# Editing a nanobody against a periplasmic hemin-binding protein

The target is a periplasmic hemin-binding protein from Enterobacterales, possibly one domain of it: MKKVRVIAEATHREADGETLRATLRQELATLPSSELNKRVLFILNHGGMTAMAAGQQTGADAAIRAAGLRNAMQGVNRYQPLSQEGVIASQPDLVVISQDGVKAMGGEDNLWALPGLAQTPAGRNKQVLQVEDMALLGFSVRTPQAILQLRAKAEQLP

The starting binder is a 119-residue nanobody: EVQLVESGGGLVQPGGSLRLSCAASGRISLDYQLGWFRQAPGQEREFVALILWDNGSADYSDSAKGRFTISRDNAKNTVYLQMNSLKPEDTGVYFCAALDLEANRIKYWGQGTQVTVSS

Modelled complex:
């Protein structure tokens, strides 16, 4: 029940009950049964805007939880602009960002130049997962494949 | 079936003020973040301002900071852009946009409202 609800939030398909139920049953069989103590910072970056972090009650948060991971943005509801203090305090082990988001900031080197990020475990170890353009995959960070990709990357962290 | 309708554009002298409105139909405020973009003649659309519907936090482009204020009225499903200290370079068509932040795309555009700042 709890896993089904978390996955449904991550897939953004709660209204498609019959199709969603069948898909979720299959996906539950493939999800890892254990939780890792790794913190994930999901960065949202659309050109011209300040980069944002995805906090609680977001699709990104649901995907992080479904992967058995912890959202680095504890106590943040929905979206919040990144700040140096907040990034350092969040202590992420892994950054997740879309490929389009990295492109919009001018490349991965500019990601690590974001205020505070170089001073986190993710920044020191340059640990980032770039997810595909969500428009092509429909919401790739909200799909079961994105959840499995996120988990696999987190398992490879130091 | 979501529509965004802008209003409040017009002709104003440099240093003047305008207040733009964007009325949203349907459940757009529940599913998307609302913002303003603008397009000067011969230029691409550029970001101006965004308001996060859940907590009211606002983000501005460098050119808008200190002069423009985005705000919302949840009861009217409406977002506003107060533009002060207008300059000729602010001239353009201002579009309301509904942005899905996690999909990193704009789902809906309004038809735009013309702002002209004559020198």
């Amino acid at each position: 029940m709890k896993k089904v609800r978390v996955i449904a939030e991550a897939t953004h398909r709660e209204a498609d009950g019959e199709t969603l139920r069948a898909t979720l049953r299959q996906e539950l069989a493939t999800l890892p049964s254990s939780e890792l103590n790794k913190r994930v910072l999901f960065i949202l970056n659309h050109g011209g805007m300040t980069a944002m972090a995805a906090g609680q009650q977001t699709g990104a948060d649901a995907a992080i939880r479904a992967a058995g991971l912890r959202n680095a943005m504890q106590g943040v509801n929905r979206y919040q602009p990144l700040s140096q203090e907040g990034v350092i305090a969040s202590q992420p082990d892994l950054v997740v960002i879309s490929q389009d988001g990295v492109k919009a900031m001018g490349g991965e080197d500019n990601l690590w130049a974001l205020p505070g990020l170089a001073q986190t475990p993710a920044g020191r170890n340059k640990q980032v997962l770039q997810v595909e353009d969500m428009a092509l995959l429909g919401f790739s960070v909200r799909t079961p494949q994105a959840i499995l990709q996120l988990r696999a990357k987190a398992e490879q962290l130091p | 079936e979501v529509q965004l309708v802008e209003s409040g554009g017009g002709l104003v002298q440099p240093g003047g003020s305008l207040r733009l409105s964007c009325a949203a139909s349907g459940r757009i405020s529940l599913d998307y973040q609302l913002g303003w973009f603008r397009q000067a003649p011969g230029q691409e659309r550029e970001f101006v301002a965004l308001i996060l519907w859940d907590n009211g936090s606002a983000d501005y482009s460098d050119s808008a900071k200190g002069r423009f204020t985005i705000s919302r009225d949840n009861a009217k499903n409406t977002v506003y852009l107060q533009m002060n200290s207008l300059k000729p370079e602010d001239t353009g068509v201002y579009f309301c946009a509904a942005l899905d932040l996690e999909a990193n795309r704009i789902k809906y555009w309004g038809q735009g409202t013309q702002v002209t700042v004559s020198s």

All structures and binding effects here are computed predictions, not laboratory measurements. Numbering runs sequentially along each chain rather than following an antibody scheme.

The site combines strands, loops and helical residues. At the start, the binder's framework residues F37 and F47 cover target M49, while CDR2 hydrogen-bonds to target T50 and forms a salt bridge with target R78. CDR3 reaches target L44, H46 and G59, and all three CDRs meet target Y79. Each trial edits the running best, initially the starting design.

## Trial 1: S57R

S57R brings a large predicted loss. The CDR2 serine only grazes target P81, and with arginine the binder cannot be placed reliably. A long, charged side chain may not fit here. The edit is dropped.

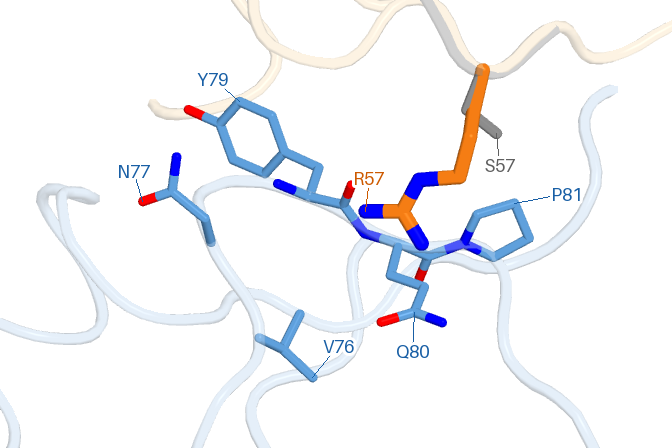
S57R laid onto the earlier pose, with the old side chain gray, the new one orange, and target residues including Y79, Q80 and P81 blue. Throughout, dashed lines are the polar contacts of just the one model drawn; the discussion ignores those that don't recur across predictions.

## Trial 2: N104G

The predicted effect of N104G is strongly negative. The CDR3 asparagine rests against target H46 and hydrogen-bonds to it, whereas the variant has no dependable binding position. Glycine removes the side chain and may also loosen the loop. The starting design stays.

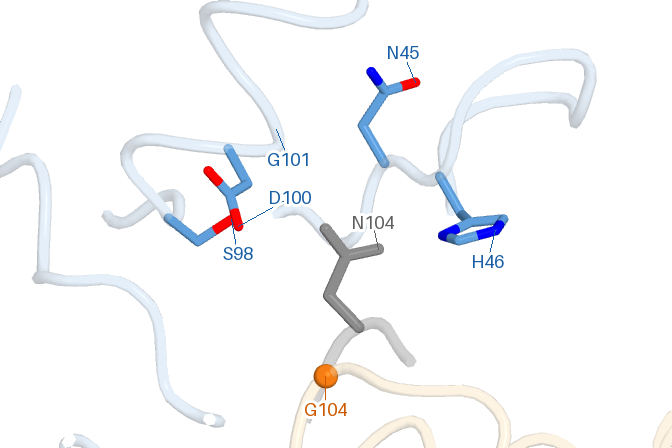
N104G laid onto the earlier pose, near target N45 and H46.

## Trial 3: Q33M+D100N+N104F

Q33M+D100N+N104F gives a predicted loss and is discarded. Beforehand, binder Q33 in CDR1 lies against target Y79, binder D100 in CDR3 brushes target F139, and binder N104 bonds to target H46. Phenylalanine's side chain cannot make that hydrogen bond, but the variant's placement is uncertain and no edit can be blamed alone.

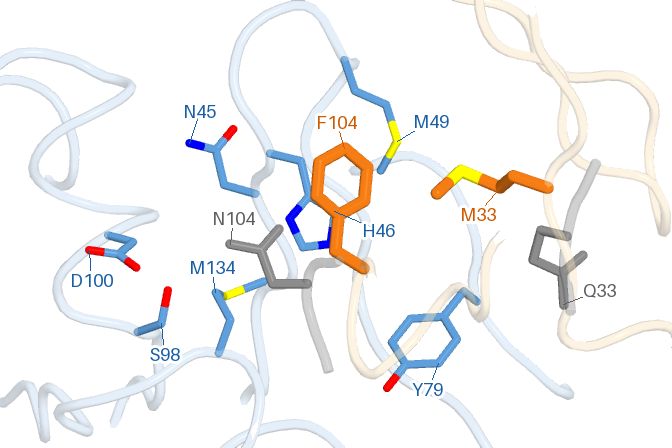
N104F and Q33M, with target H46, M49 and Y79.

## Trial 4: Q33A

Q33A produces a predicted gain and becomes the running best. Alanine gives up glutamine's contact with target Y79 and finds no steady partner.

Elsewhere, binder L30 now meets target R78, and binder L101 reaches target L44 and M52. Binder E102 loses its packing against target L44 and G59 and its hydrogen bond to the target A60 backbone. The smaller residue may let neighbouring loops settle differently.

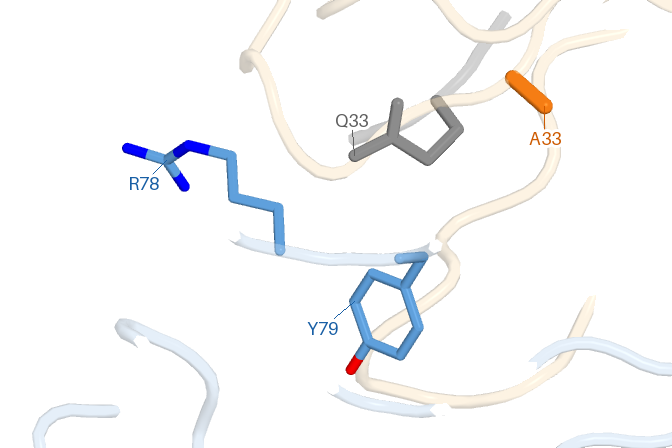
Q33A beside target R78 and Y79.

## Trial 5: A33Q+L99R+N104D

With A33Q+L99R+N104D, the predicted effect is strongly positive, and all three edits carry forward. The restored glutamine only skims target M52. In CDR3, arginine 99 keeps leucine's contact with target M49 but not with H46. Aspartate 104 stays against target L44, loses the hydrogen bond that asparagine makes to the target N45 backbone, and sits near the like charge of target D133.

Binder D31 gains contact with target Y79 and binder N55 hydrogen-bonds to target Q80, while binder D54 and S57 lose their packing against target R78 and P81, respectively. These contacts do not readily explain so large a gain. Because position 33 reverts, L99R+N104D together account for the improvement over the start, but their shares are unknown.

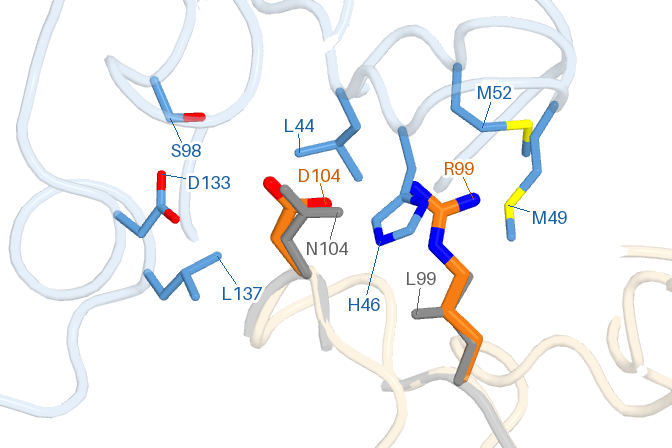
N104D and L99R, with target L44, H46, M49 and D133.

## Trial 6: D31Y

D31Y yields a predicted gain and joins the running best. The CDR1 aspartate forms a salt bridge with target R78 and touches target Y79. Tyrosine lies against both, extends to target Q57 and hydrogen-bonds to its backbone. Binder D54 meanwhile picks up a salt bridge with R78, so the ring plausibly adds buried surface without leaving that charge unpaired.

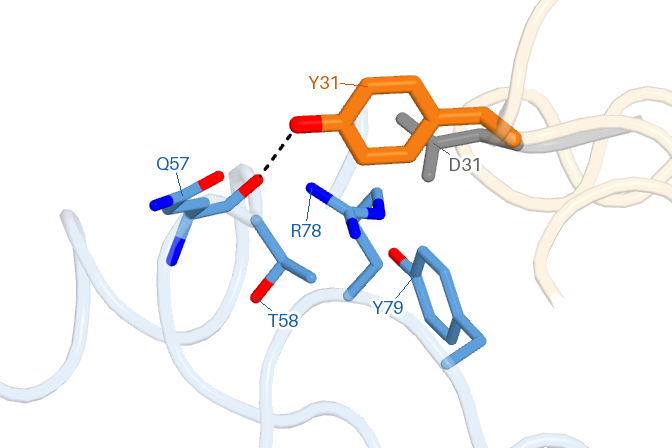
D31Y among target Q57, T58, R78 and Y79.

## Trial 7: D59S+L101S+A103V

A large predicted loss follows D59S+L101S+A103V, so none is kept. In the running best, binder D59 hydrogen-bonds to the backbone and side chain of target T50. Binder L101 nestles among target L44, M52 and Y79, and binder A103 just reaches target M134. The variant has no clear docking position, perhaps because the serines weaken polar and hydrophobic anchors at once.

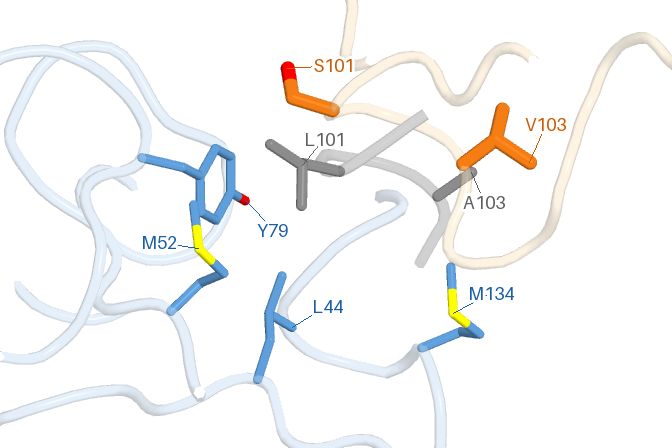
L101S and A103V laid onto the earlier pose, with target L44, M52, Y79 and M134.

## Trial 8: A103F

The predicted effect of A103F is roughly neutral. Where the CDR3 alanine hardly meets target M134, phenylalanine presses against target M134 and F139. There seems to be room for a ring, but added contact need not improve a design. Alanine stays.

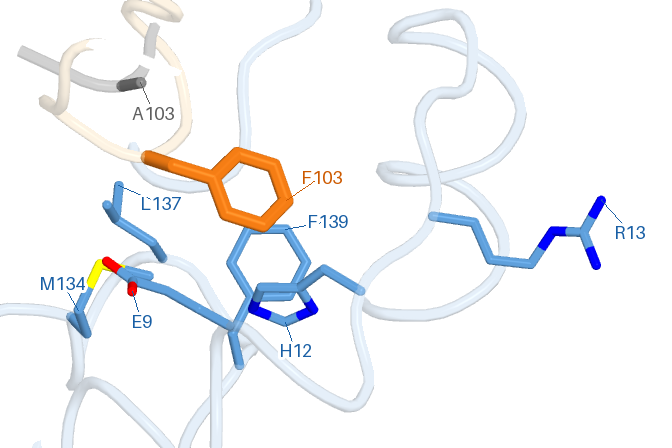
A103F near target M134, L137 and F139.

## Trial 9: L30V

L30V leaves the prediction essentially unchanged. Leucine and valine both contact target R78 from CDR1, suggesting that either hydrophobic side chain suffices. The running best keeps leucine.

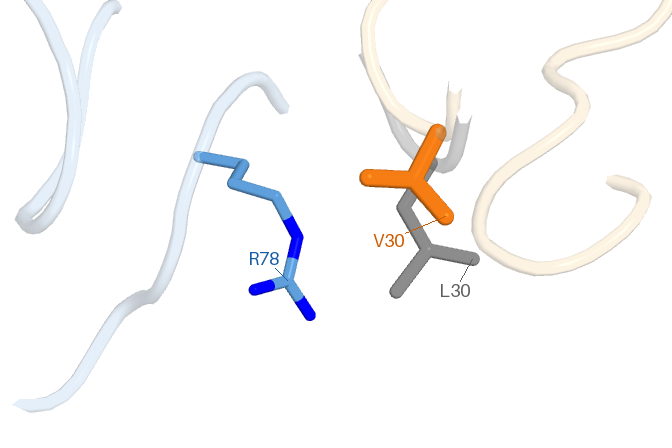
L30V beside target R78.

## Trial 10: Y31M

Y31M causes a large predicted loss and is set aside. Binder Y31 spans target Q57, R78 and Y79, whereas the methionine variant has no reliable placement. Flexible methionine lacks the flat ring and the hydroxyl, either of which may matter here.

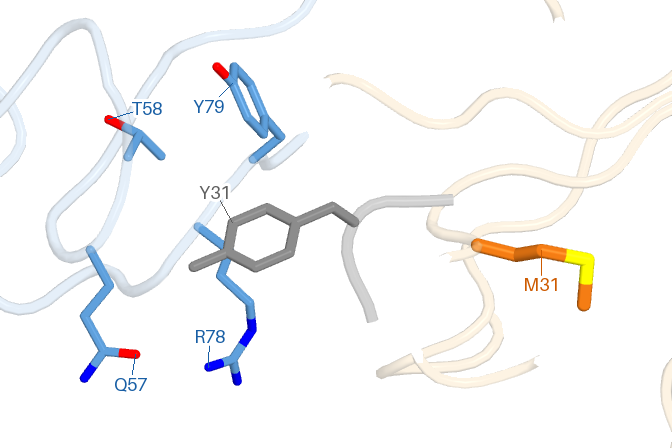
Y31M laid onto the earlier pose, with target Q57, R78 and Y79.

## Trial 11: L101F

For L101F, the predicted effect is strongly negative. The CDR3 phenylalanine keeps leucine's contacts with target L44 and Y79 but exchanges target M52 for L137 and F139. The binder shifts: its F37, F47 and L52 lose contact with target M49, G48 and M52, respectively. The ring appears too bulky for the original fit, and leucine remains.

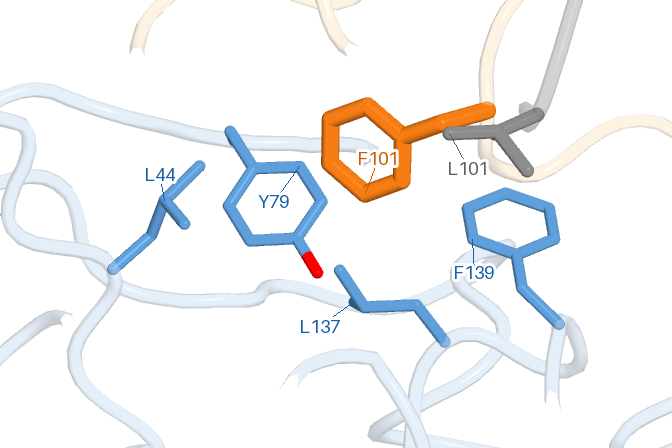
L101F, with the old binder laid onto the new pose, near target L44, Y79, L137 and F139.

## Trial 12: L101F+E102A+D104Q

L101F+E102A+D104Q results in a large predicted loss and is dropped. Beside the hydrophobic contacts of binder L101, binder E102 lies against target T58 and Y79 and hydrogen-bonds to Y79 and the target G59 backbone. Binder D104 touches target L44 and, in the running best, hydrogen-bonds to target H46. The variant's contacts are unresolved. Since L101F alone is already damaging, this says little about the other edits.

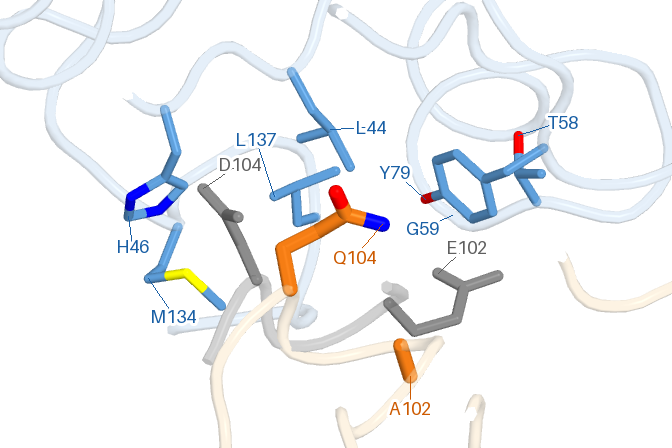
E102A and D104Q laid onto the earlier pose, with target L44, H46, G59 and Y79.

## Trial 13: Y31W+L52T+D59L

The predicted effect of Y31W+L52T+D59L is strongly negative, and the running best stands. Tryptophan enlarges the ring beside target Q57, R78 and Y79. In CDR2, threonine shortens the side chain touching target M52, and leucine cannot reproduce aspartate's hydrogen bonds to target T50. Any of these could explain why no dependable complex emerges.

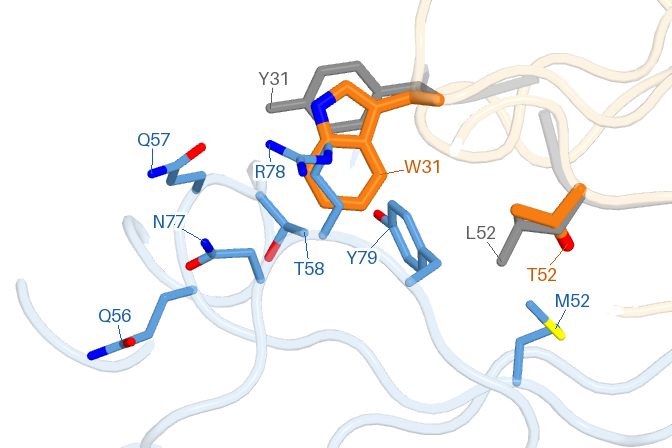
Y31W and L52T laid onto the earlier pose, with target M52, Q57, R78 and Y79.

## Trial 14: D54Q+S57N+A103G

D54Q+S57N+A103G leads to a large predicted loss and is not kept. Binder D54 pairs with target R78, while binder S57 and A103 only brush target P81 and M134, respectively. Losing the salt bridge is a plausible cause, but the variant's position is uncertain and D54Q is not tested alone.

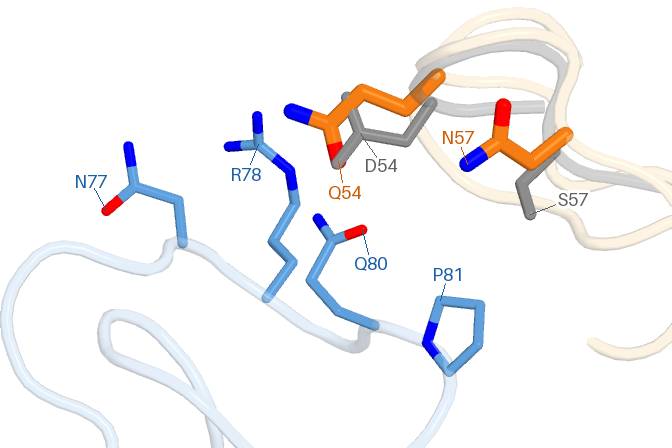
D54Q and S57N laid onto the earlier pose, with target R78, Q80 and P81.

## Trial 15: Q33Y+E102L+A103F

With Q33Y+E102L+A103F comes a large predicted loss, leaving the running best unchanged. Binder Q33 and A103 make only glancing contact with target M52 and M134, whereas binder E102 hydrogen-bonds to target G59 and Y79. The variant cannot be placed with confidence. As A103F alone is neutral, suspicion falls on the lost glutamate, the bulky tyrosine or the combination.

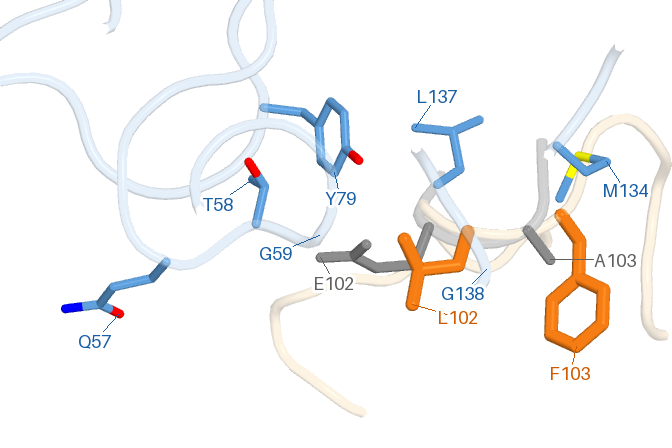
E102L and A103F laid onto the earlier pose, with target T58, G59, Y79 and M134.

## Trial 16: Y31I

Y31I has a strongly negative predicted effect, so tyrosine stays. No trustworthy arrangement replaces its contacts with target Q57, R78 and Y79. Like methionine, isoleucine is hydrophobic but has neither a ring nor a strongly polar group, suggesting that hydrophobicity alone is insufficient here.

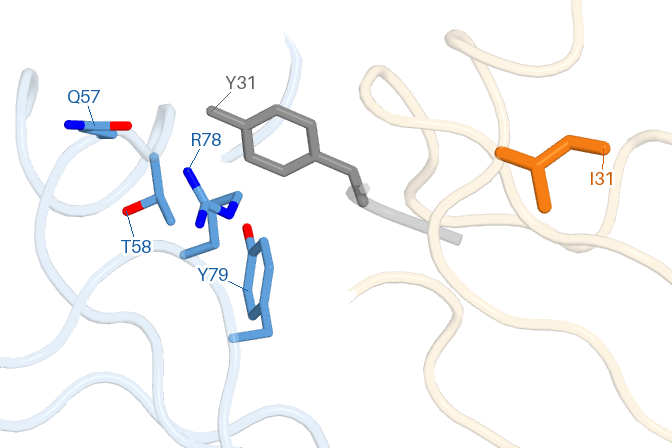
Y31I laid onto the earlier pose, with target Q57, R78 and Y79.

## The overall best: D31Y+L99R+N104D

The design from trial 6 is the overall best, with a large predicted gain over the start and a confidently modelled interface.

Its sequence is: EVQLVESGGGLVQPGGSLRLSCAASGRISLYYQLGWFRQAPGQEREFVALILWDNGSADYSDSAKGRFTISRDNAKNTVYLQMNSLKPEDTGVYFCAARDLEADRIKYWGQGTQVTVSS

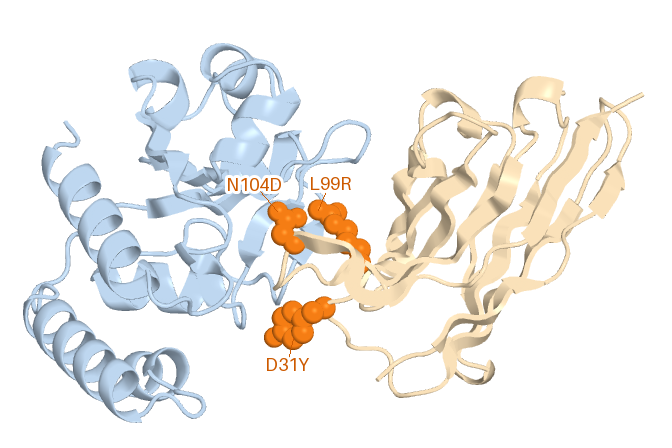
The whole final complex, with the target pale blue, the binder pale orange, and the side chains changed by D31Y+L99R+N104D as orange spheres.

## What this target wants from a binder

The predictions favor a binder that surrounds target R78 and Y79. Tyrosine is the best residue tried at binder position 31, offering a ring and a hydrogen bond, while aspartate at 54 pairs with the target's arginine. Leucine at binder position 101 fits among target L44, M52 and Y79. Binder R99 and D104 are favored as a pair, although R99 is not among the final interface contacts.

The modelled interface also keeps hydrophobic binder residues F37, F47 and L50 around target M49, and binder L52 against target M52. Polar binder residues N55, D59, E102 and D104 supply hydrogen bonds, though their individual contributions are not isolated.

Binder positions 30 and 103 tolerate valine and phenylalanine, respectively, without benefit. The predictions argue against arginine at 57, glycine at 104, phenylalanine at 101, methionine or isoleucine at 31, and combinations that strip the binder's acidic side chains from 54, 59 or 102.